Editing a minibinder against a Nocardia LppP/LprE family lipoprotein

The target was an LppP/LprE family lipoprotein from Nocardia, possibly a single domain of it. Its site was made of loops, and the starting binder was an 88-residue minibinder.

Target sequence: MSSPEPAPPTSDAPTSAQVPDGPVTAGAGRCLDPNSPLVAAAISSLGFAPGGNPFAVERTSDAAVGSCPALLWALVGTPHGTASSPSHVLFFAHAGYLGTATTAATPYTEVVGSSDRTVEVRYRWLDADEPNCCPAGGPTVITFTLGADGDTITPNPAIPNEVGLPVR

Starting binder sequence: QFVFSSDDDIDVEYYDDGIVIINVTMPKEKFYKLVYSKKFKDVFGNNRDYVSMEHEEEGDNAIVKIALLADKYELEIDEDGNVYVDKR

Computed backbone of the complex, before any changes:
Amino acid sequence: MSSPEPAPPTSDAPTSAQVPDGPVTAGAGRCLDPNSPLVAAAISSLGFAPGGNPFAVERTSDAAVGSCPALLWALVGTPHGTASSPSHVLFFAHAGYLGTATTAATPYTEVVGSSDRTVEVRYRWLDADEPNCCPAGGPTVITFTLGADGDTITPNPAIPNEVGLPVR
Amino acid sequence: QFVFSSDDDIDVEYYDDGIVIINVTMPKEKFYKLVYSKKFKDVFGNNRDYVSMEHEEEGDNAIVKIALLADKYELEIDEDGNVYVDKR
Repeated sequence: MSSPEPAPPTSDAPTSAQVPDGPVTAGAGRCLDPNSPLVAAAISSLGFAPGGNPFAVERTSDAAVGSCPALLWALVGTPHGTASSPSHVLFFAHAGYLGTATTAATPYTEVVGSSDRTVEVRYRWLDADEPNCCPAGGPTVITFTLGADGDTITPNPAIPNEVGLPVR
Repeated sequence: QFVFSSDDDIDVEYYDDGIVIINVTMPKEKFYKLVYSKKFKDVFGNNRDYVSMEHEEEGDNAIVKIALLADKYELEIDEDGNVYVDKR
């Protein structure tokens, strides 16, 4: 019986670099782990929310590993904020980060549904000089769809000017 | 200066990150008159960067949350529980 010391673990260490069947966002049994390095980096890339703090996770895709949708999402918002505080919706494919729903953070933003390749986002906005409690603009629901290429996100309907600019 | 009366159910929460939250429950008709009033607009305005708001209706009441940047607003609470809010 010959059991020489195995090669250094570094040749076997691709377990951290090889996640063969799961999305790169996965961790802790979840398809999207908010603490994964890729998700944390994506959130960091947004800059700061009002008050000078990073955006904080509010809600995410909650599917367990083994049943991961092709399109994953994270809703991140202003720490200790309210409905009128700015938020971002972040999109992820299994291969990586796809960017935000809009160029700038938006108030009154809520994820209201999702499927394998879609995320439905409801927006409201201030239409006149009404108070922040009480947006008169919207609601409008925009369905963001991940294309077959695994990279392209298409809003439908088009994002209203009152909401903001698309990332493309 | 804006004043929340202690006749309403008021709770003020201070956070280490410089956010102050005012939770208040009041009759919903009072709430709508208040937020459209000149006094409320003079202090709070429609400033997304310094003030955010939400409310829910429960029966005849509005359950209101107002989040403020502590370095932009000063709050004082008197011995009767009234909450005074001023821009700094």

All structures and binding effects here were computed, and only experiments could confirm them.

In the starting model, binder Y15, D17, I19 and I21 gathered around target H80. The binder's fourth strand, including S52 to H55, ran along target T82 to S85 and reached target N132 and C133. Binder F31, V35 and Y36 in the first helix covered target P131 and C133, while binder K41 formed a salt bridge with target D129. Each round edited the best binder so far, called the parent.

Round 1 tried D17A/M53K, and predicted binding was greatly reduced. In the parent, binder loop residue D17 lay against target N53 and hydrogen-bonded to target H80. Binder M53 made backbone hydrogen bonds to target T82 and S84 and rested on target N132 and C133. The variant could not be placed reliably. Losing a polar contact or pushing a charge into a packed spot could each have been responsible.

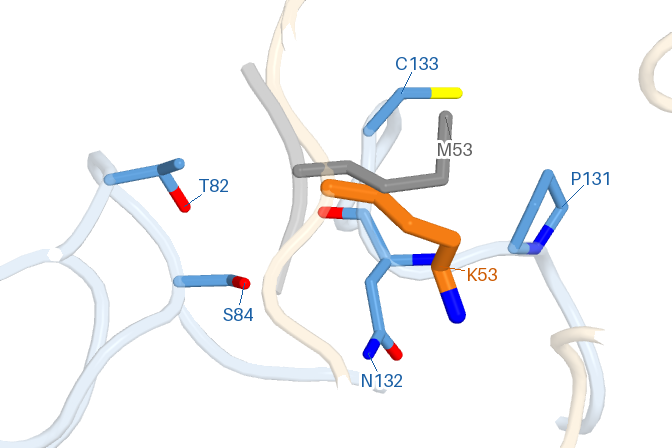
M53K laid onto the parent's pose near target T82, S84, N132 and C133, with the old side chain gray, the new one orange and target residues blue. The close-ups each come from a single predicted structure, whose polar contacts are dashed; a bond that most other predictions lack is treated as absent in the text.

In round 2, M53W ranked far worse than the parent. Tryptophan kept the strand's backbone hydrogen bonds and the packing against target N132 and C133, and it also reached target P131. The contacts alone did not explain the drop, though a large, rigid ring may have fitted poorly where flexible methionine could adapt.

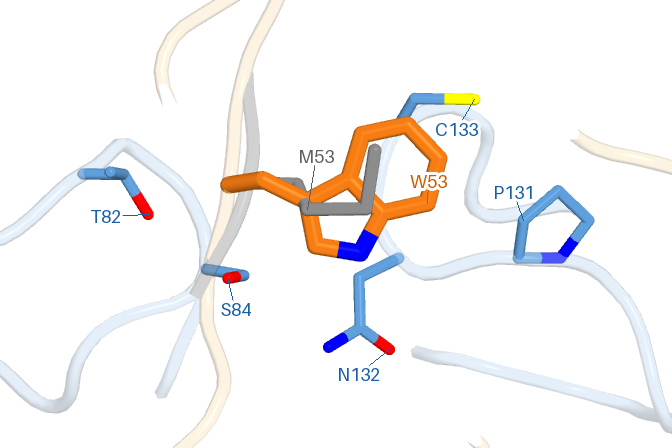
M53W with target T82, S84, P131, N132 and C133.

Round 3 combined R48Q/M53K, which was predicted to weaken binding sharply. Binder R48, in a loop, had only grazed target P107, L126 and N132, and the variant had no dependable pose. Lysine at binder position 53 was the edit shared with round 1, making it the likely cause, although it was never tested alone.

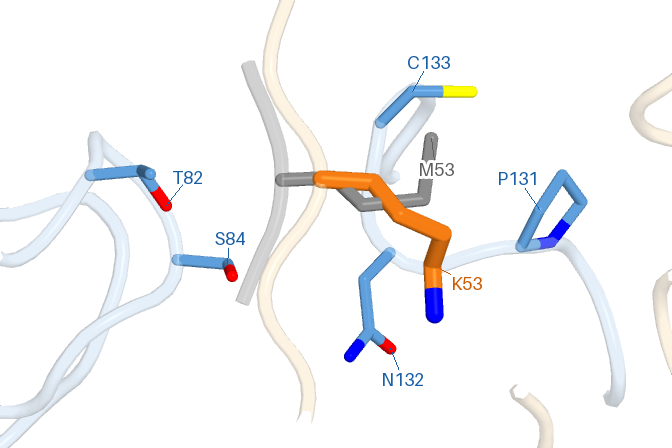
M53K superimposed on the parent's pose, beside target T82, S84, P131, N132 and C133.

Round 4, K41R/A67L, came out behind in the prediction. Arginine in the binder's second helix preserved the salt bridge to target D129. On the fifth strand, alanine had brushed target H80 and T82, and leucine skimmed more of that loop without packing firmly. Binder I19 gained contact with target P79, and binder K65 bonded to the backbone of target H80 and G81, but binder D17 lost its hydrogen bond to H80. The added bulk may have shifted this edge of the interface, though neither edit was isolated.

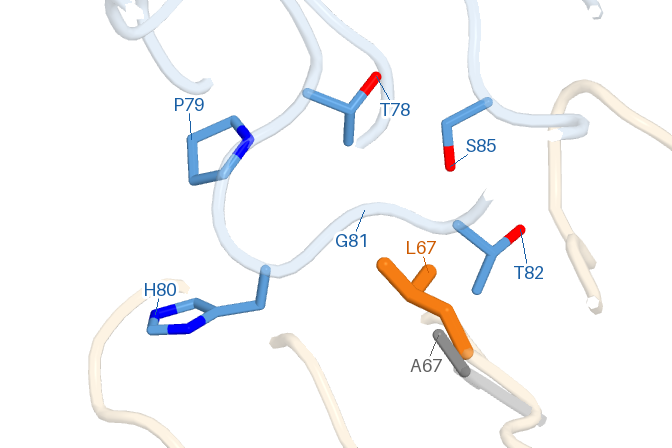
A67L with target T78, P79, H80, G81, T82 and S85.

Round 5 introduced V51N, and predicted binding was improved. Valine, in the loop just before the binder's fourth strand, had bonded to target N132 only through its backbone. Asparagine kept that bond and added one from its side chain, plausibly because amides can both donate and accept hydrogen bonds. Binder R48 also gained packing and a backbone hydrogen bond with target N132, and binder F40 met target P131. This variant replaced the starting design as parent.

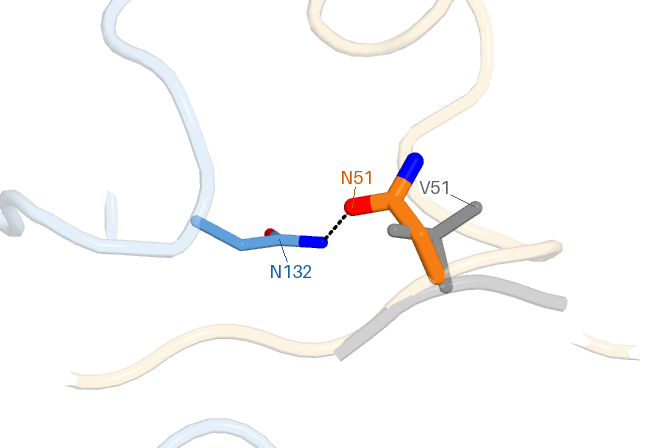
V51N with target N132.

With E54L in round 6, the binder was predicted to bind far more weakly. Glutamate on the fourth strand had lain against target T82 and A83 and hydrogen-bonded to the A83 backbone. Leucine retained only the T82 contact, and binder F40 left target P131. A hydrocarbon side chain cannot replace that hydrogen bond, which probably contributed to the loss.

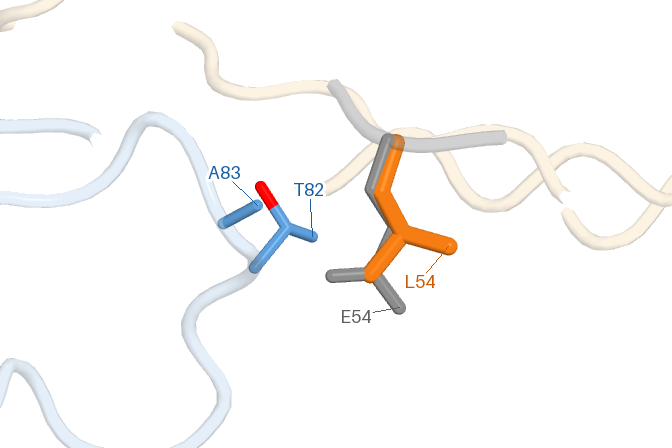
E54L with target T82 and A83.

Round 7 tested V35W, which ranked far worse. Valine in the binder's first helix had sat against target P131 and C133, whereas the tryptophan variant gave no trustworthy arrangement to inspect. A reasonable inference was that the helix lay too close to the target to admit so large a ring.

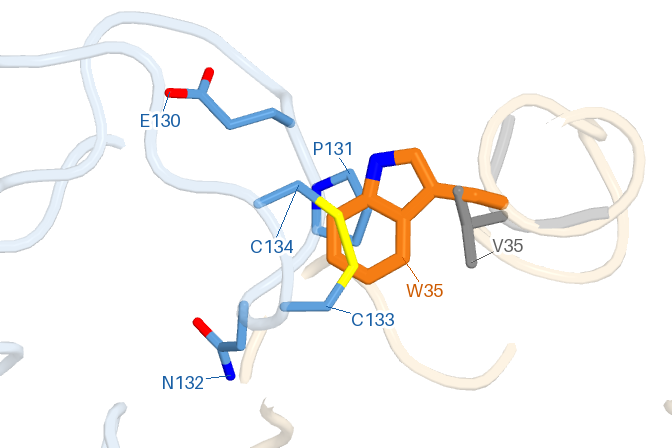
V35W laid onto the parent's pose, beside target E130, P131, N132, C133 and C134.

Round 8, I19T/R48L, came out ahead in the prediction. Threonine on the binder's third strand touched target H80, as isoleucine had. In the parent, binder R48 had contacted target L126 and N132 and hydrogen-bonded with target A128, E130 and N132. Leucine gave up those bonds but extended the packing to target P107 and Y108, nonpolar surfaces that suit it. Binder N46 moved against target L126 and D129 and bonded to the A128 backbone, while binder F40 lost target P131. The contacts pointed toward R48L, but the credit could not be divided, and both edits were carried forward.

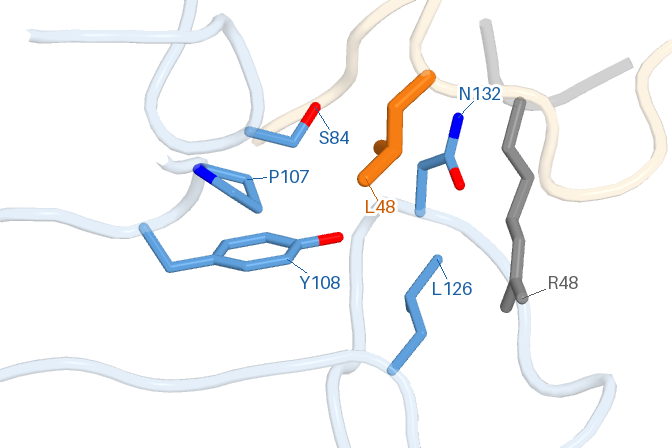
R48L, with the old binder laid onto the new pose, near target S84, P107, Y108, L126 and N132.

In round 9, Y50D was predicted to strengthen binding. Neither residue at this binder loop position made lasting contact with the target. Elsewhere, binder N47 gained a backbone hydrogen bond to target N132, binder H55 bonded to the backbone of target C133, and binder D17 stopped packing against target N53. The effect was presumably indirect, perhaps through the loop's preferred shape. Y50D joined the parent.

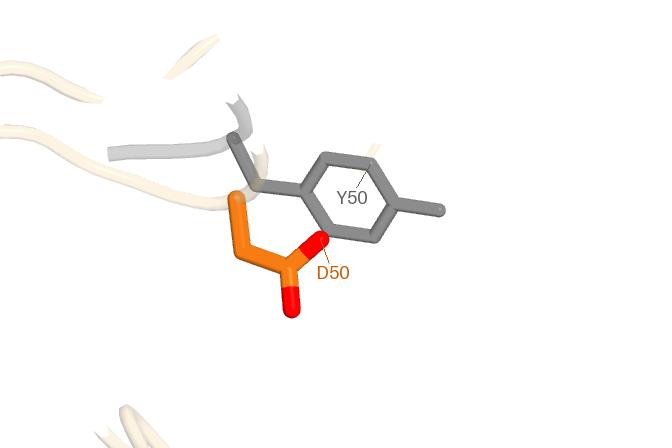
Y50D, with no target residue near enough to be drawn.

Round 10 paired N46Y/N51R, and predicted binding was greatly reduced. Binder N46 had nestled against target L126, D129 and P131 while bonding to the backbone of target A128 and E130. Tyrosine lay along target D129 to P131 and bonded to the D129 backbone instead. Arginine at binder position 51 still touched target N132 but lost asparagine's hydrogen bonds to it, and binder N47 lost its bond there too. Larger side chains seemed to disrupt this loop's close polar network, though either edit could have dominated.

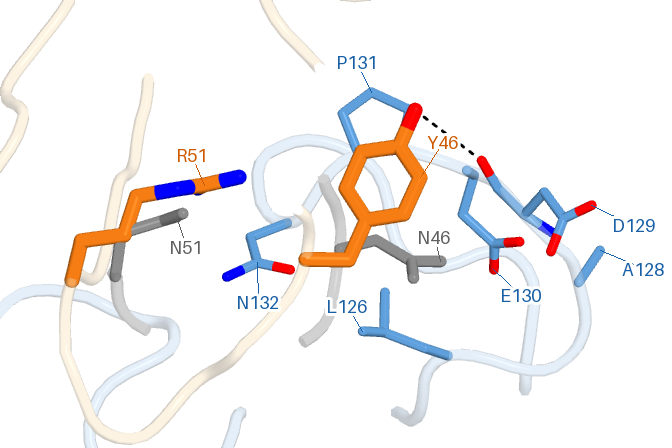
N46Y/N51R with target L126, A128, D129, E130, P131 and N132.

L48S, in round 11, ranked worse. The serine residue made a backbone hydrogen bond to target N132 but gave up leucine's packing against target P107, Y108, L126 and N132. Binder N47 replaced N46 against target L126, and N46 lost its bonds to the target backbone. Serine was probably too small and polar to cover the patch or steady its neighbours.

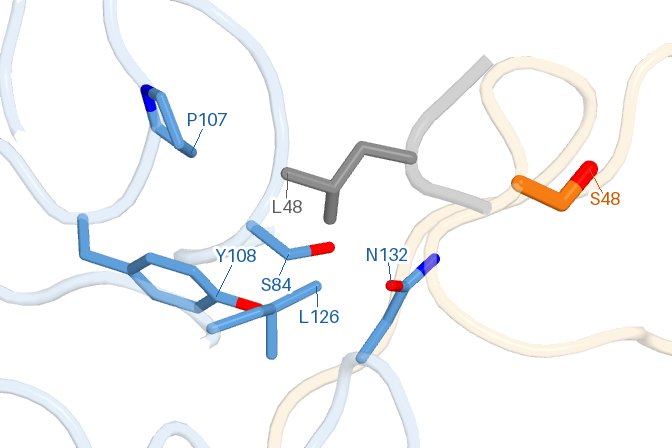
L48S with target S84, P107, Y108, L126 and N132.

Round 12 tried L48N, and the variant was predicted to bind more weakly. Of leucine's contacts, only a faint one with target N132 remained. Binder N51 lost its backbone bond to N132, and new contacts, such as binder D49 against target P50, did not compensate. Since asparagine is close to leucine in size, this suggested that the position needed nonpolar character as well as bulk.

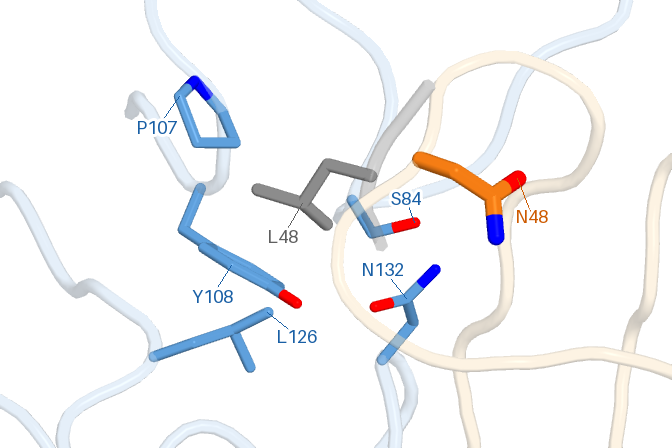
L48N with target S84, P107, Y108, L126 and N132.

In round 13, N46W was predicted to weaken binding. Tryptophan lay against target D129, E130 and P131 but lacked asparagine's contact with target L126 and its bonds to the A128 and E130 backbone. Binder H55 and K65 also lost bonds to the target backbone. As with tyrosine, aromatic surface appeared to be a poor substitute for a compact amide.

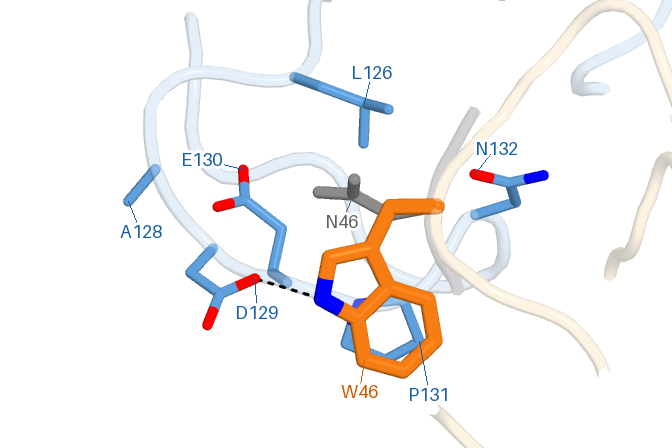
N46W with target L126, A128, D129, E130, P131 and N132.

Round 14 tested N47F, which came out behind in the prediction. The backbone hydrogen bond from this binder loop residue to target N132 gave way to a glancing contact. Binder L69 gained target P50, but binder F31, E54 and H55 lost contacts with target C134, A83 and C133, respectively. Because the N132 bond had come from the binder's main chain, phenylalanine may have acted by reshaping the loop.

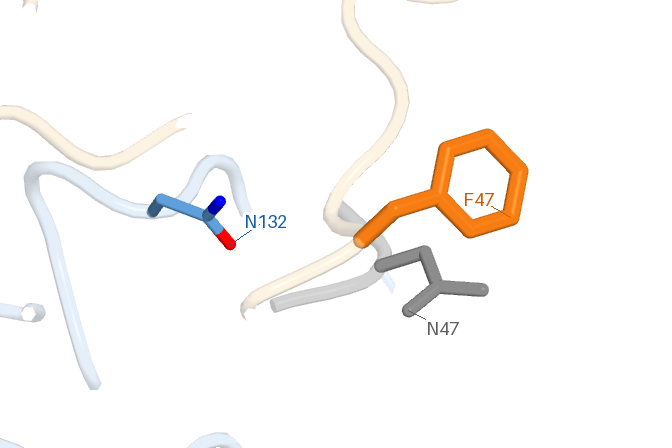
N47F with target N132.

Round 15 made T19S/M53L, and predicted binding was reduced. Serine exchanged threonine's packing against target H80 for a hydrogen bond, while leucine kept methionine's contacts with target T82, S84, N132 and C133. Binder S52 and A67 gained contacts around target G81 and T82, but binder F31 lost target C134, and binder N46 lost its hold on target A128 and D129. Branched leucine may have fitted less well, or the packing at H80 may have been missed; the pair left this unresolved.

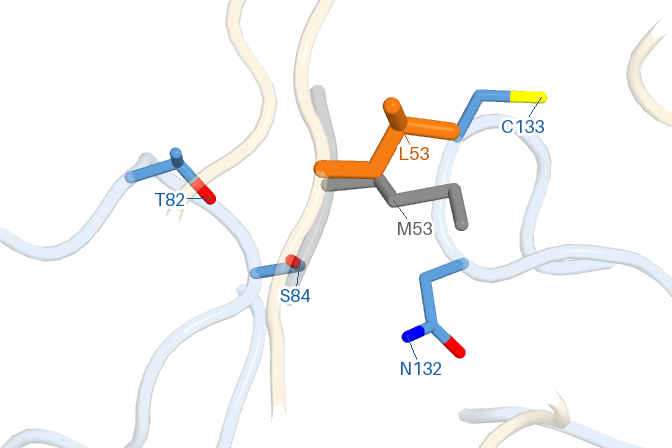
M53L with target T82, S84, N132 and C133.

The best design overall was the parent from round 9, carrying I19T/R48L/Y50D/V51N. It ranked far better than the start, and its interface was predicted with confidence.

Final binder sequence: QFVFSSDDDIDVEYYDDGTVIINVTMPKEKFYKLVYSKKFKDVFGNNLDDNSMEHEEEGDNAIVKIALLADKYELEIDEDGNVYVDKR

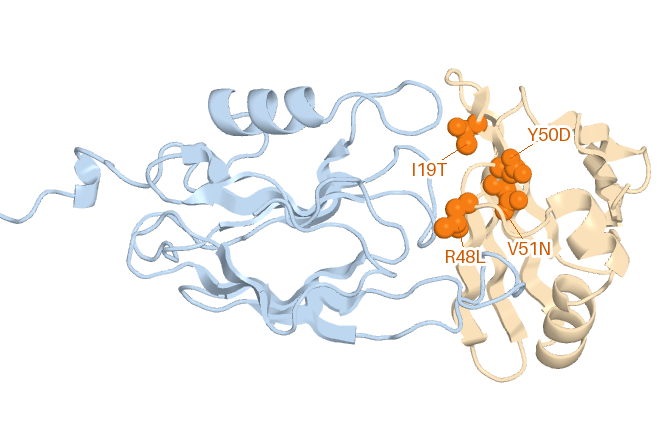
The whole final complex, with the target pale blue, the binder pale orange and side chains that differ from the start as orange spheres.

The predictions favored a binder that laid a strand along target T82 to S85, with flexible, nonpolar M53 against target N132 and C133 and polar E54 bonding to the target A83 backbone. In the preceding binder loop, they favored compact amides at 46 and 51, for the target's A128 and E130 backbone and for N132, respectively, and leucine at 48 against target P107, Y108 and L126. Binder N47 and D50 were also preferred, perhaps for loop shape. The best model kept small, nonpolar binder V35 against target P131 and C133, binder K41 paired with target D129, and binder Y15, D17, T19 and I21 around target H80. The predictions disfavored large aromatics at binder positions 35, 46, 47 and 53, small polar residues at 48, leucine at 54 and, probably, a positive charge at 53.